A tyrosine on a helix of the phage XkdN-like protein from Bacillota lay at the centre of the target site, touched by all three CDR loops of a 123-residue starting nanobody. Every structure and change in binding described here came from a computational model, and none was measured.

Target sequence: METPTITLKGKTYTAPPPKVKLWREVTKFKDKFGDKEQGDEEALSEMERLIAAAFNHPEITAEAIEEELDLDEFVPLFYQIASWVAEAVSRKMTELPK

Starting nanobody: QVQLVETGGGLVQPGGSLRLSCTASGFSVDDFLMNWVRQAPGKGLEWLSRIAFLRHLIKYADSVKGRFTISRDNAKNTLYLQMNSLQPDDTAVYFCARSVYPSPNELDAIDSWGQGTQVTVSS

In silico complex, binder last:
């Protein structure tokens, strides 16, 4: 799984290794919004917040994402982050003694 | 190790129905985008449908919209394709595939494939 990147104002950032907090927040997002049949403004705002949390960089804020990131890049990036975090957790679980 | 196994293919008469299943191992189907893709004899790959963990992002190719329904059962870690109103030009090998993000070309994001199951629609 490739590490997520974001480009804002011509500068590219790479996500640091995900922490347990990010995995928990993505899981809560899926539980809250996963079964909705329609798009939701609250879901969009939470996606912006979670992308910003994933990059953990002062210049990568929900406001910067809303203003600078193309819509065509926004949804794919969120899904990439969610899959990347899930795969990272699954990989660690496979490595643990049972 | 990521593994996808399709079942449920077979011979069916025109107008008939089939339900394909894809059982995943090594990952949870609700953590990724899951896709159905087919390849008719002598043709290229045709993406058909995908399902994401946000249900409103279910998508179908125009060629199957209204006839095919993608779904999943997270408890069984299984993806389904319900195919109705089948016609001879639906004859193909059908693949289950995992992707990591939605893309304008859905095939570009696929990182894992099943081995496929044959569907034949013939009198």

Numbering is sequential along each chain, with no antibody scheme, which makes that tyrosine the target's Tyr79. Each design mutated the reference, meaning the best nanobody so far, and was compared with it.

## Design 1: position 30

Mutating aspartate 30 to asparagine left predicted affinity about the same, and the starting nanobody remained the reference. Both side chains only grazed the target's Lys30 from CDR1, so the negative charge probably contributed little in this setting.

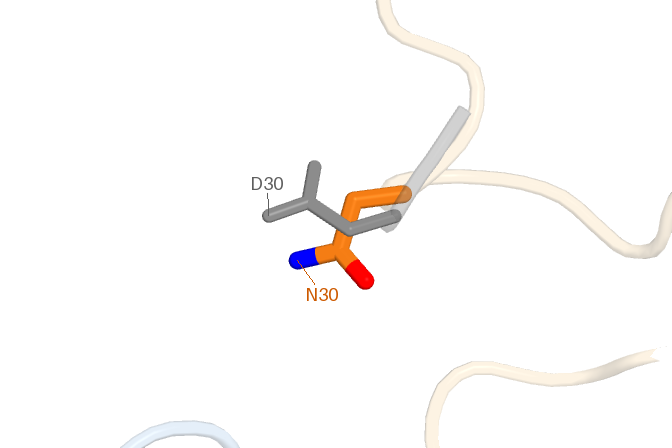
Aspartate 30 to asparagine, with the old side chain gray and the new one orange; target residues, blue in these close-ups, are too distant to appear here. In every panel, a dashed line is a polar contact in that particular model; the discussion ignores those that don't recur across predictions.

## Design 2: positions 52 and 56

Alanine 52 to tryptophan, together with histidine 56 to glutamate, scored below the reference. In CDR2, Ala52 had rested against the target's Tyr79, and His56 against its loop residues Glu37, Gln38 and Gly39. The mutant could not be placed reliably. Crowding by tryptophan and repulsion between glutamates were both plausible, but their effects could not be separated.

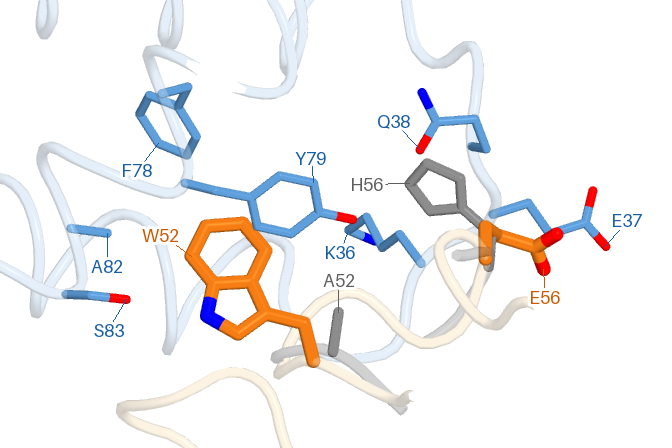
Alanine 52 to tryptophan and histidine 56 to glutamate, with target residues including Glu37, Gln38 and Tyr79.

## Design 3: position 33

With leucine 33 mutated to aspartate, the nanobody was predicted to bind more weakly. This CDR1 leucine had lain against the target's Tyr79. No dependable model of the new complex emerged, but a short, charged side chain would be expected to cover an aromatic ring poorly and to resist leaving water.

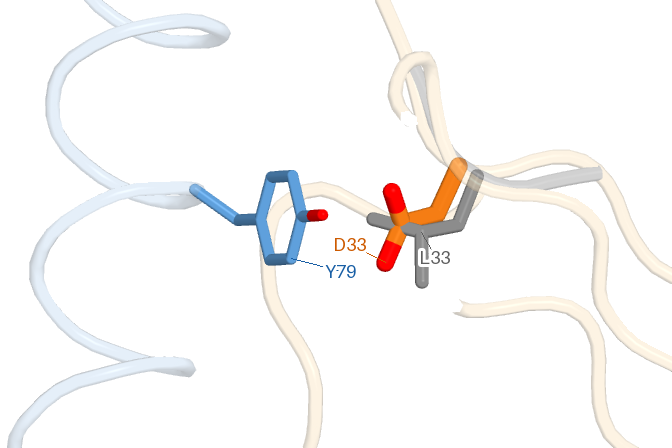
Leucine 33 to aspartate, beside the target's Tyr79.

## Design 4: position 53

Predicted affinity decreased on mutating phenylalanine 53 to asparagine. The CDR2 ring had spanned the target's Lys30, Phe78, Tyr79 and Ala82. The mutant's placement was uncertain, although a small amide would probably leave much of that largely nonpolar surface uncovered.

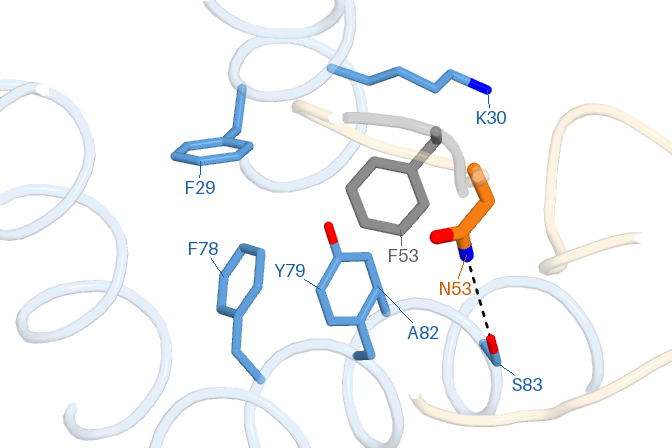
Phenylalanine 53 to asparagine, with target residues including Lys30, Phe78, Tyr79 and Ala82.

## Design 5: position 55

Arginine 55 to tyrosine scored far above the starting nanobody, and this design became the reference. In CDR2, Arg55 had formed a salt bridge with the target's Asp35. Tyrosine gave that up, kept the backbone hydrogen bond to target Gly34, and settled against target Phe33, Lys36 and Gln38. A broad ring in contact with these residues was apparently worth more than the charge pair.

The neighbours shifted too. The binder's Leu54 gained contact with target Lys30 and Phe78, and its His56 traded contact with target Gln38 for a hydrogen bond to Asp35. The binder's Phe53 and Leu57 lost touch with target Phe78 and Tyr79, respectively.

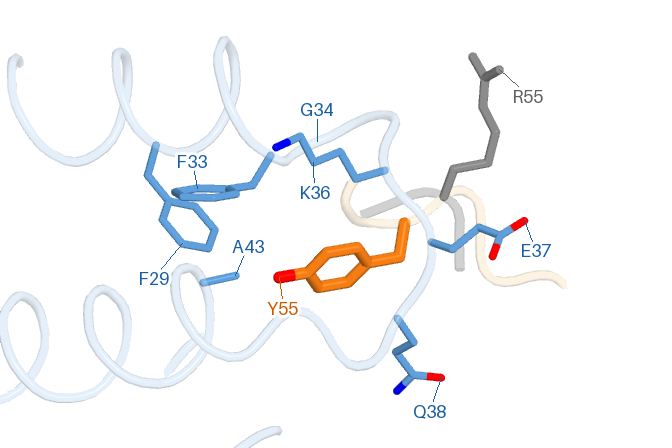
Arginine 55 to tyrosine, with target residues including Phe33, Gly34, Lys36 and Gln38.

## Design 6: positions 32 and 102

The combination of phenylalanine 32 to serine and proline 102 to tryptophan was predicted to be severely damaging. Phe32 in CDR1 had covered the target's Ser83 and Glu87, while Pro102 in CDR3 had fitted against its Pro76 and Tyr79. With no trustworthy structure for the mutant, the cause could have been lost surface at one position, excess bulk at the other, or both.

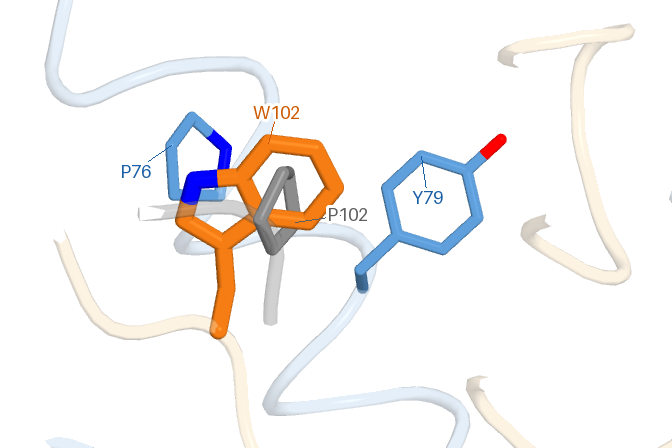
Proline 102 to tryptophan, beside the target's Pro76 and Tyr79.

## Design 7: position 56

Histidine 56 to serine was inferior by the score. The histidine had both leaned on the target's Asp35 and hydrogen-bonded to it, whereas serine made only a backbone hydrogen bond with target Gly34. Serine was probably too short to replace the ring as a partner for the aspartate.

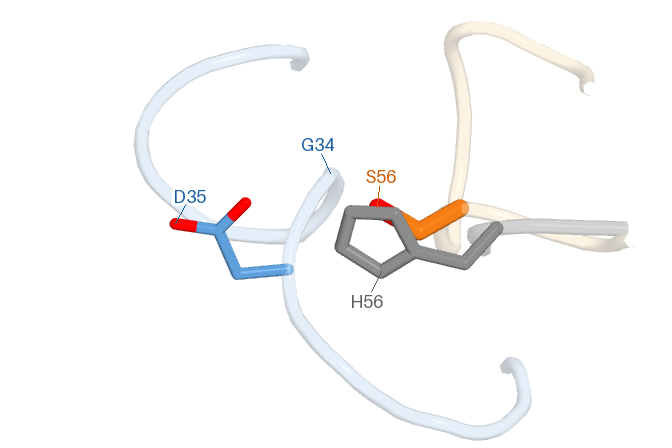
Histidine 56 to serine, with the target's Gly34 and Asp35.

## Design 8: position 55

Tyrosine 55 to methionine was predicted to be tolerated, scoring about level with the reference, which kept its tyrosine. Methionine touched the target's Met47 in place of the ring's contacts. The binder's Asp30 gained a salt bridge and a backbone hydrogen bond with target Lys30, and its Leu54 reached target Ala82. Hydrogen bonds from Leu54 to target Tyr79 and from His56 to target Asp35 disappeared. These changes seemed to balance, suggesting that position 55 did not strictly need a ring.

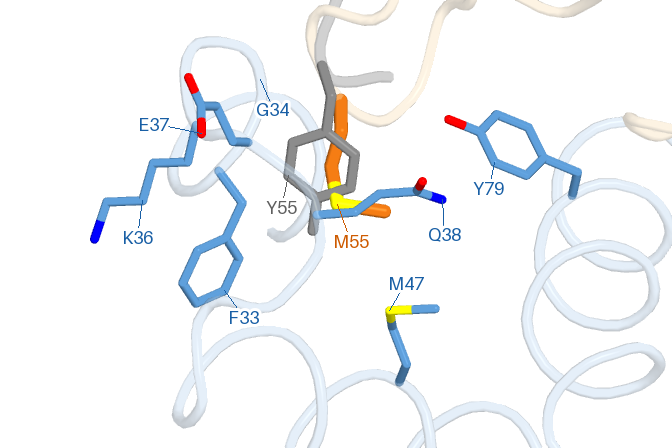
Tyrosine 55 to methionine, with target residues including Phe33, Gln38 and Met47.

## Design 9: positions 32 and 53

A design carrying phenylalanine 32 to glutamine and phenylalanine 53 to tryptophan was predicted to bind more weakly. Gln32 hydrogen-bonded to the target's Ser83 but no longer touched its Glu87, while Trp53 added contact with target Phe29 and Phe78. The binder's Leu54 shifted from target Lys30 to Phe33 and Met47, its Tyr55 lost target Phe33, and its Asp31 lost a backbone hydrogen bond to target Ser83. The new contacts may have come at the neighbours' expense, though neither mutation could be blamed alone.

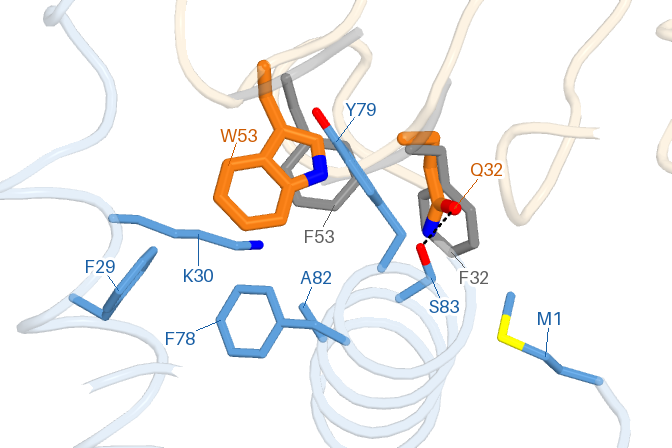
Phenylalanine 32 to glutamine and phenylalanine 53 to tryptophan, with target residues including Phe29, Phe78, Tyr79 and Ser83.

## Design 10: position 100

When valine 100 was mutated to histidine, predicted affinity decreased. Both CDR3 side chains touched the target's Met1, so the contacts did not explain the result. A larger, more polar ring may have suited that nonpolar neighbour less well.

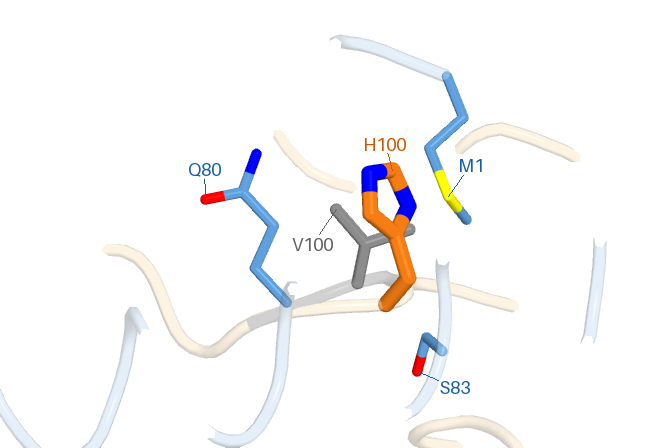
Valine 100 to histidine, with the target's Met1, Gln80 and Ser83.

## Design 11: positions 53 and 98

Phenylalanine 53 to leucine, paired with arginine 98 to asparagine, scored far below the reference. Phe53 had contacted the target's Lys30, Tyr79 and Ala82, and Arg98 in CDR3 had formed a salt bridge with its Glu87. The modelled complex was too uncertain to interpret. Leucine offers less surface and asparagine has no charge, so either change could have contributed.

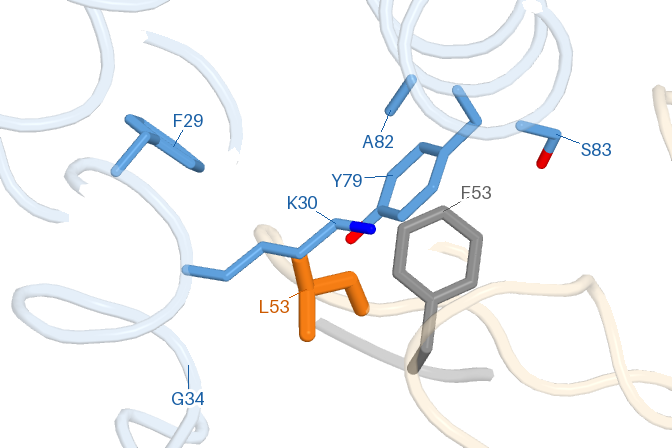
Phenylalanine 53 to leucine, with target residues including Lys30, Tyr79 and Ala82.

## Design 12: positions 26 and 54

Glycine 26 to histidine and leucine 54 to tyrosine were together predicted to be damaging. Position 26 in CDR1 still only brushed the target's Ser90. Tyr54 left target Lys30 and Phe78, extending to Phe33, Gly39, Ala43 and Met47 and hydrogen-bonding to the backbone of Asp40.

The binder's Phe53 and Val100 gained contacts, but its Tyr55 lost those with target Phe33, Gly34 and Gln38. The adjacent tyrosines may have competed for space, although an effect of His26 could not be excluded.

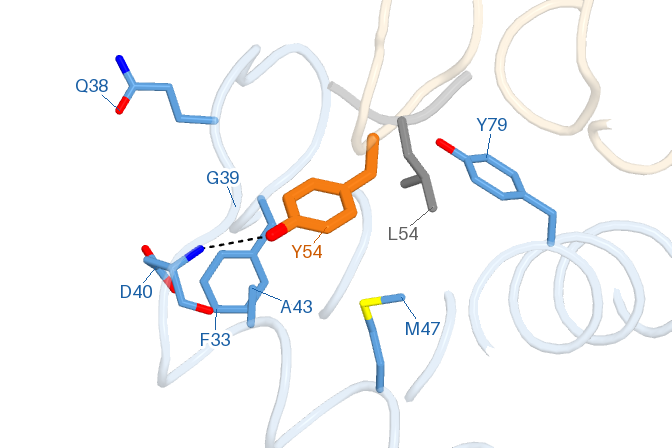
Leucine 54 to tyrosine, with target residues including Phe33, Asp40, Ala43 and Met47.

## Design 13: positions 26 and 100

With glycine 26 to asparagine and valine 100 to proline, the nanobody was predicted to bind more tightly, and both mutations passed into the reference. Asn26 turned a marginal contact with the target's Ser90 into a backbone hydrogen bond. Pro100 stayed against target Met1 and made a backbone hydrogen bond to Ser83 that the preceding reference lacked.

Elsewhere, the binder's Asp30 gained a backbone hydrogen bond to target Lys30 and its Tyr101 reached target Gln80, while its Phe53 lost contact with Lys30. Proline restricts the backbone and may have steadied CDR3, but neither mutation was tested alone.

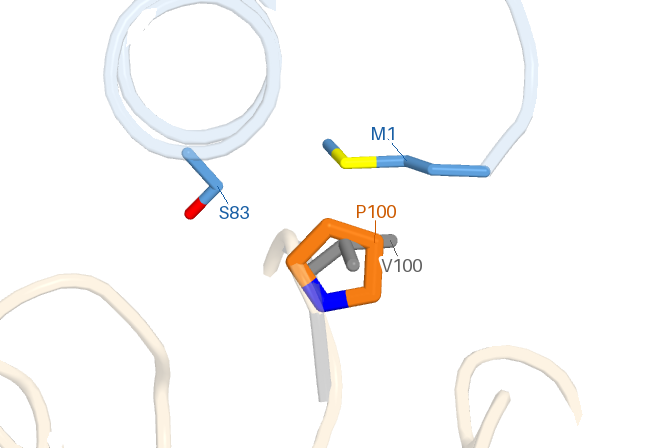
Valine 100 to proline, with the target's Met1 and Ser83.

## Design 14: position 98

Predicted affinity decreased sharply with arginine 98 to leucine. The salt bridge to the target's Glu87 vanished, and leucine scarcely reached target Met1. At target Lys30, the binder's Phe53 regained contact while its Asp30 lost the backbone hydrogen bond. This single mutation suggested that the charge pair with Glu87 mattered greatly, consistent with design 11.

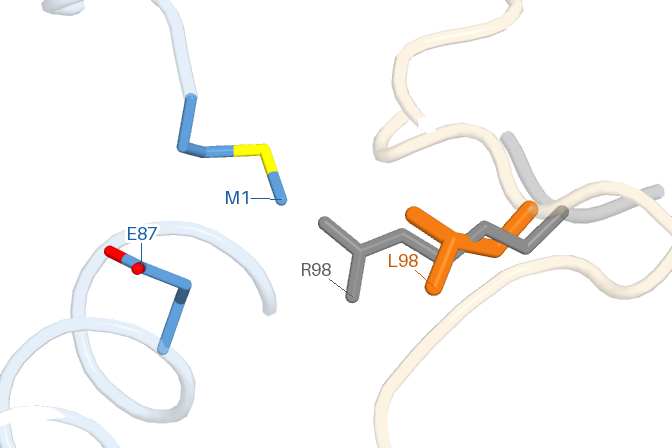
Arginine 98 to leucine, with the target's Met1 and Glu87.

## Design 15: position 54

Leucine 54 to isoleucine was superior by the score and gave a new reference. Isoleucine retained contact with the target's Phe29, Phe78 and Tyr79, exchanged Lys30 for Ala82, and lacked leucine's backbone hydrogen bond to Tyr79. The binder's His56 also came to rest against target Gly34. Since the two side chains are equal in size, branching nearer the backbone probably fitted this aromatic cluster better.

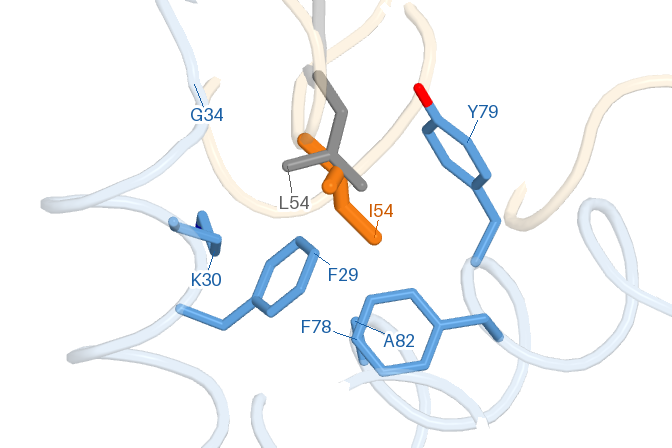
Leucine 54 to isoleucine, with target residues including Phe29, Phe78, Tyr79 and Ala82.

## Design 16: position 55

Mutating tyrosine 55 to leucine gave a design predicted to bind far more weakly. In this reference, the tyrosine lay against the target's Phe29, Phe33, Gln38 and Met47. Leucine lost all of these and kept only the backbone hydrogen bond to target Tyr79. Because methionine had been tolerated, albeit in an earlier reference, the position seemed to need reach as well as nonpolar surface.

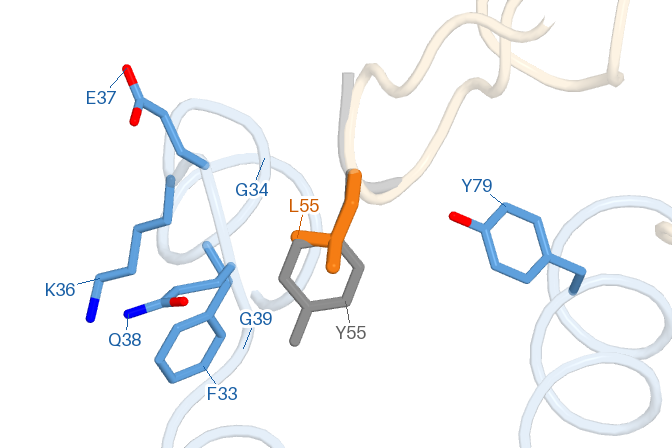
Tyrosine 55 to leucine, with target residues including Phe33, Gln38 and Tyr79.

## What the predictions favored

Design 15 was the best overall and scored far above the start. It carried glycine 26 to asparagine, leucine 54 to isoleucine, arginine 55 to tyrosine and valine 100 to proline.

Final sequence: QVQLVETGGGLVQPGGSLRLSCTASNFSVDDFLMNWVRQAPGKGLEWLSRIAFIYHLIKYADSVKGRFTISRDNAKNTLYLQMNSLQPDDTAVYFCARSPYPSPNELDAIDSWGQGTQVTVSS

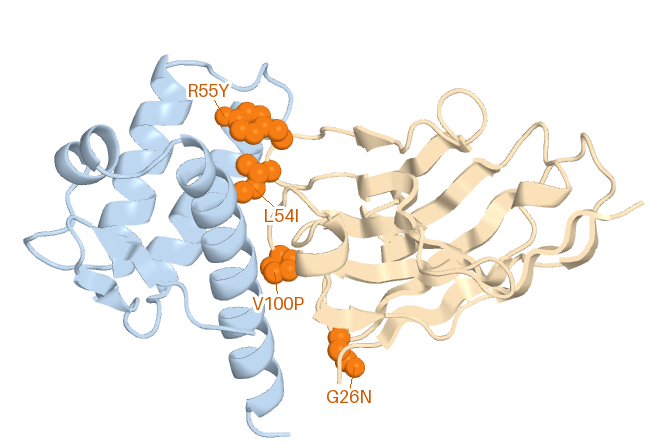
The whole final complex, with the target pale blue, the binder pale orange and side chains that differ from the start shown as orange spheres.

The predictions favored a binder that surrounded the target's Tyr79 with nonpolar side chains, supplied here by Leu33, Ala52, Phe53, Ile54 and Pro102. Binder position 55 did best with a long, uncharged side chain, tyrosine or methionine, able to reach target Phe33 or Met47. Around this core, the model preferred arginine at 98 to pair with target Glu87 and histidine at 56 to hydrogen-bond to target Asp35. Asn26 and Pro100 were favored as a pair. The binder's Asp31 formed a salt bridge with target Lys30 but was never varied.

The changes to avoid, by these predictions, were removing the charge at binder position 98, shortening 55 or 56, placing small polar residues at 33 or 53, and putting histidine at 100. Larger rings at 52, 53, 54 or 102 and replacements for Phe32 also scored poorly, though only in double mutants, which left their individual costs uncertain.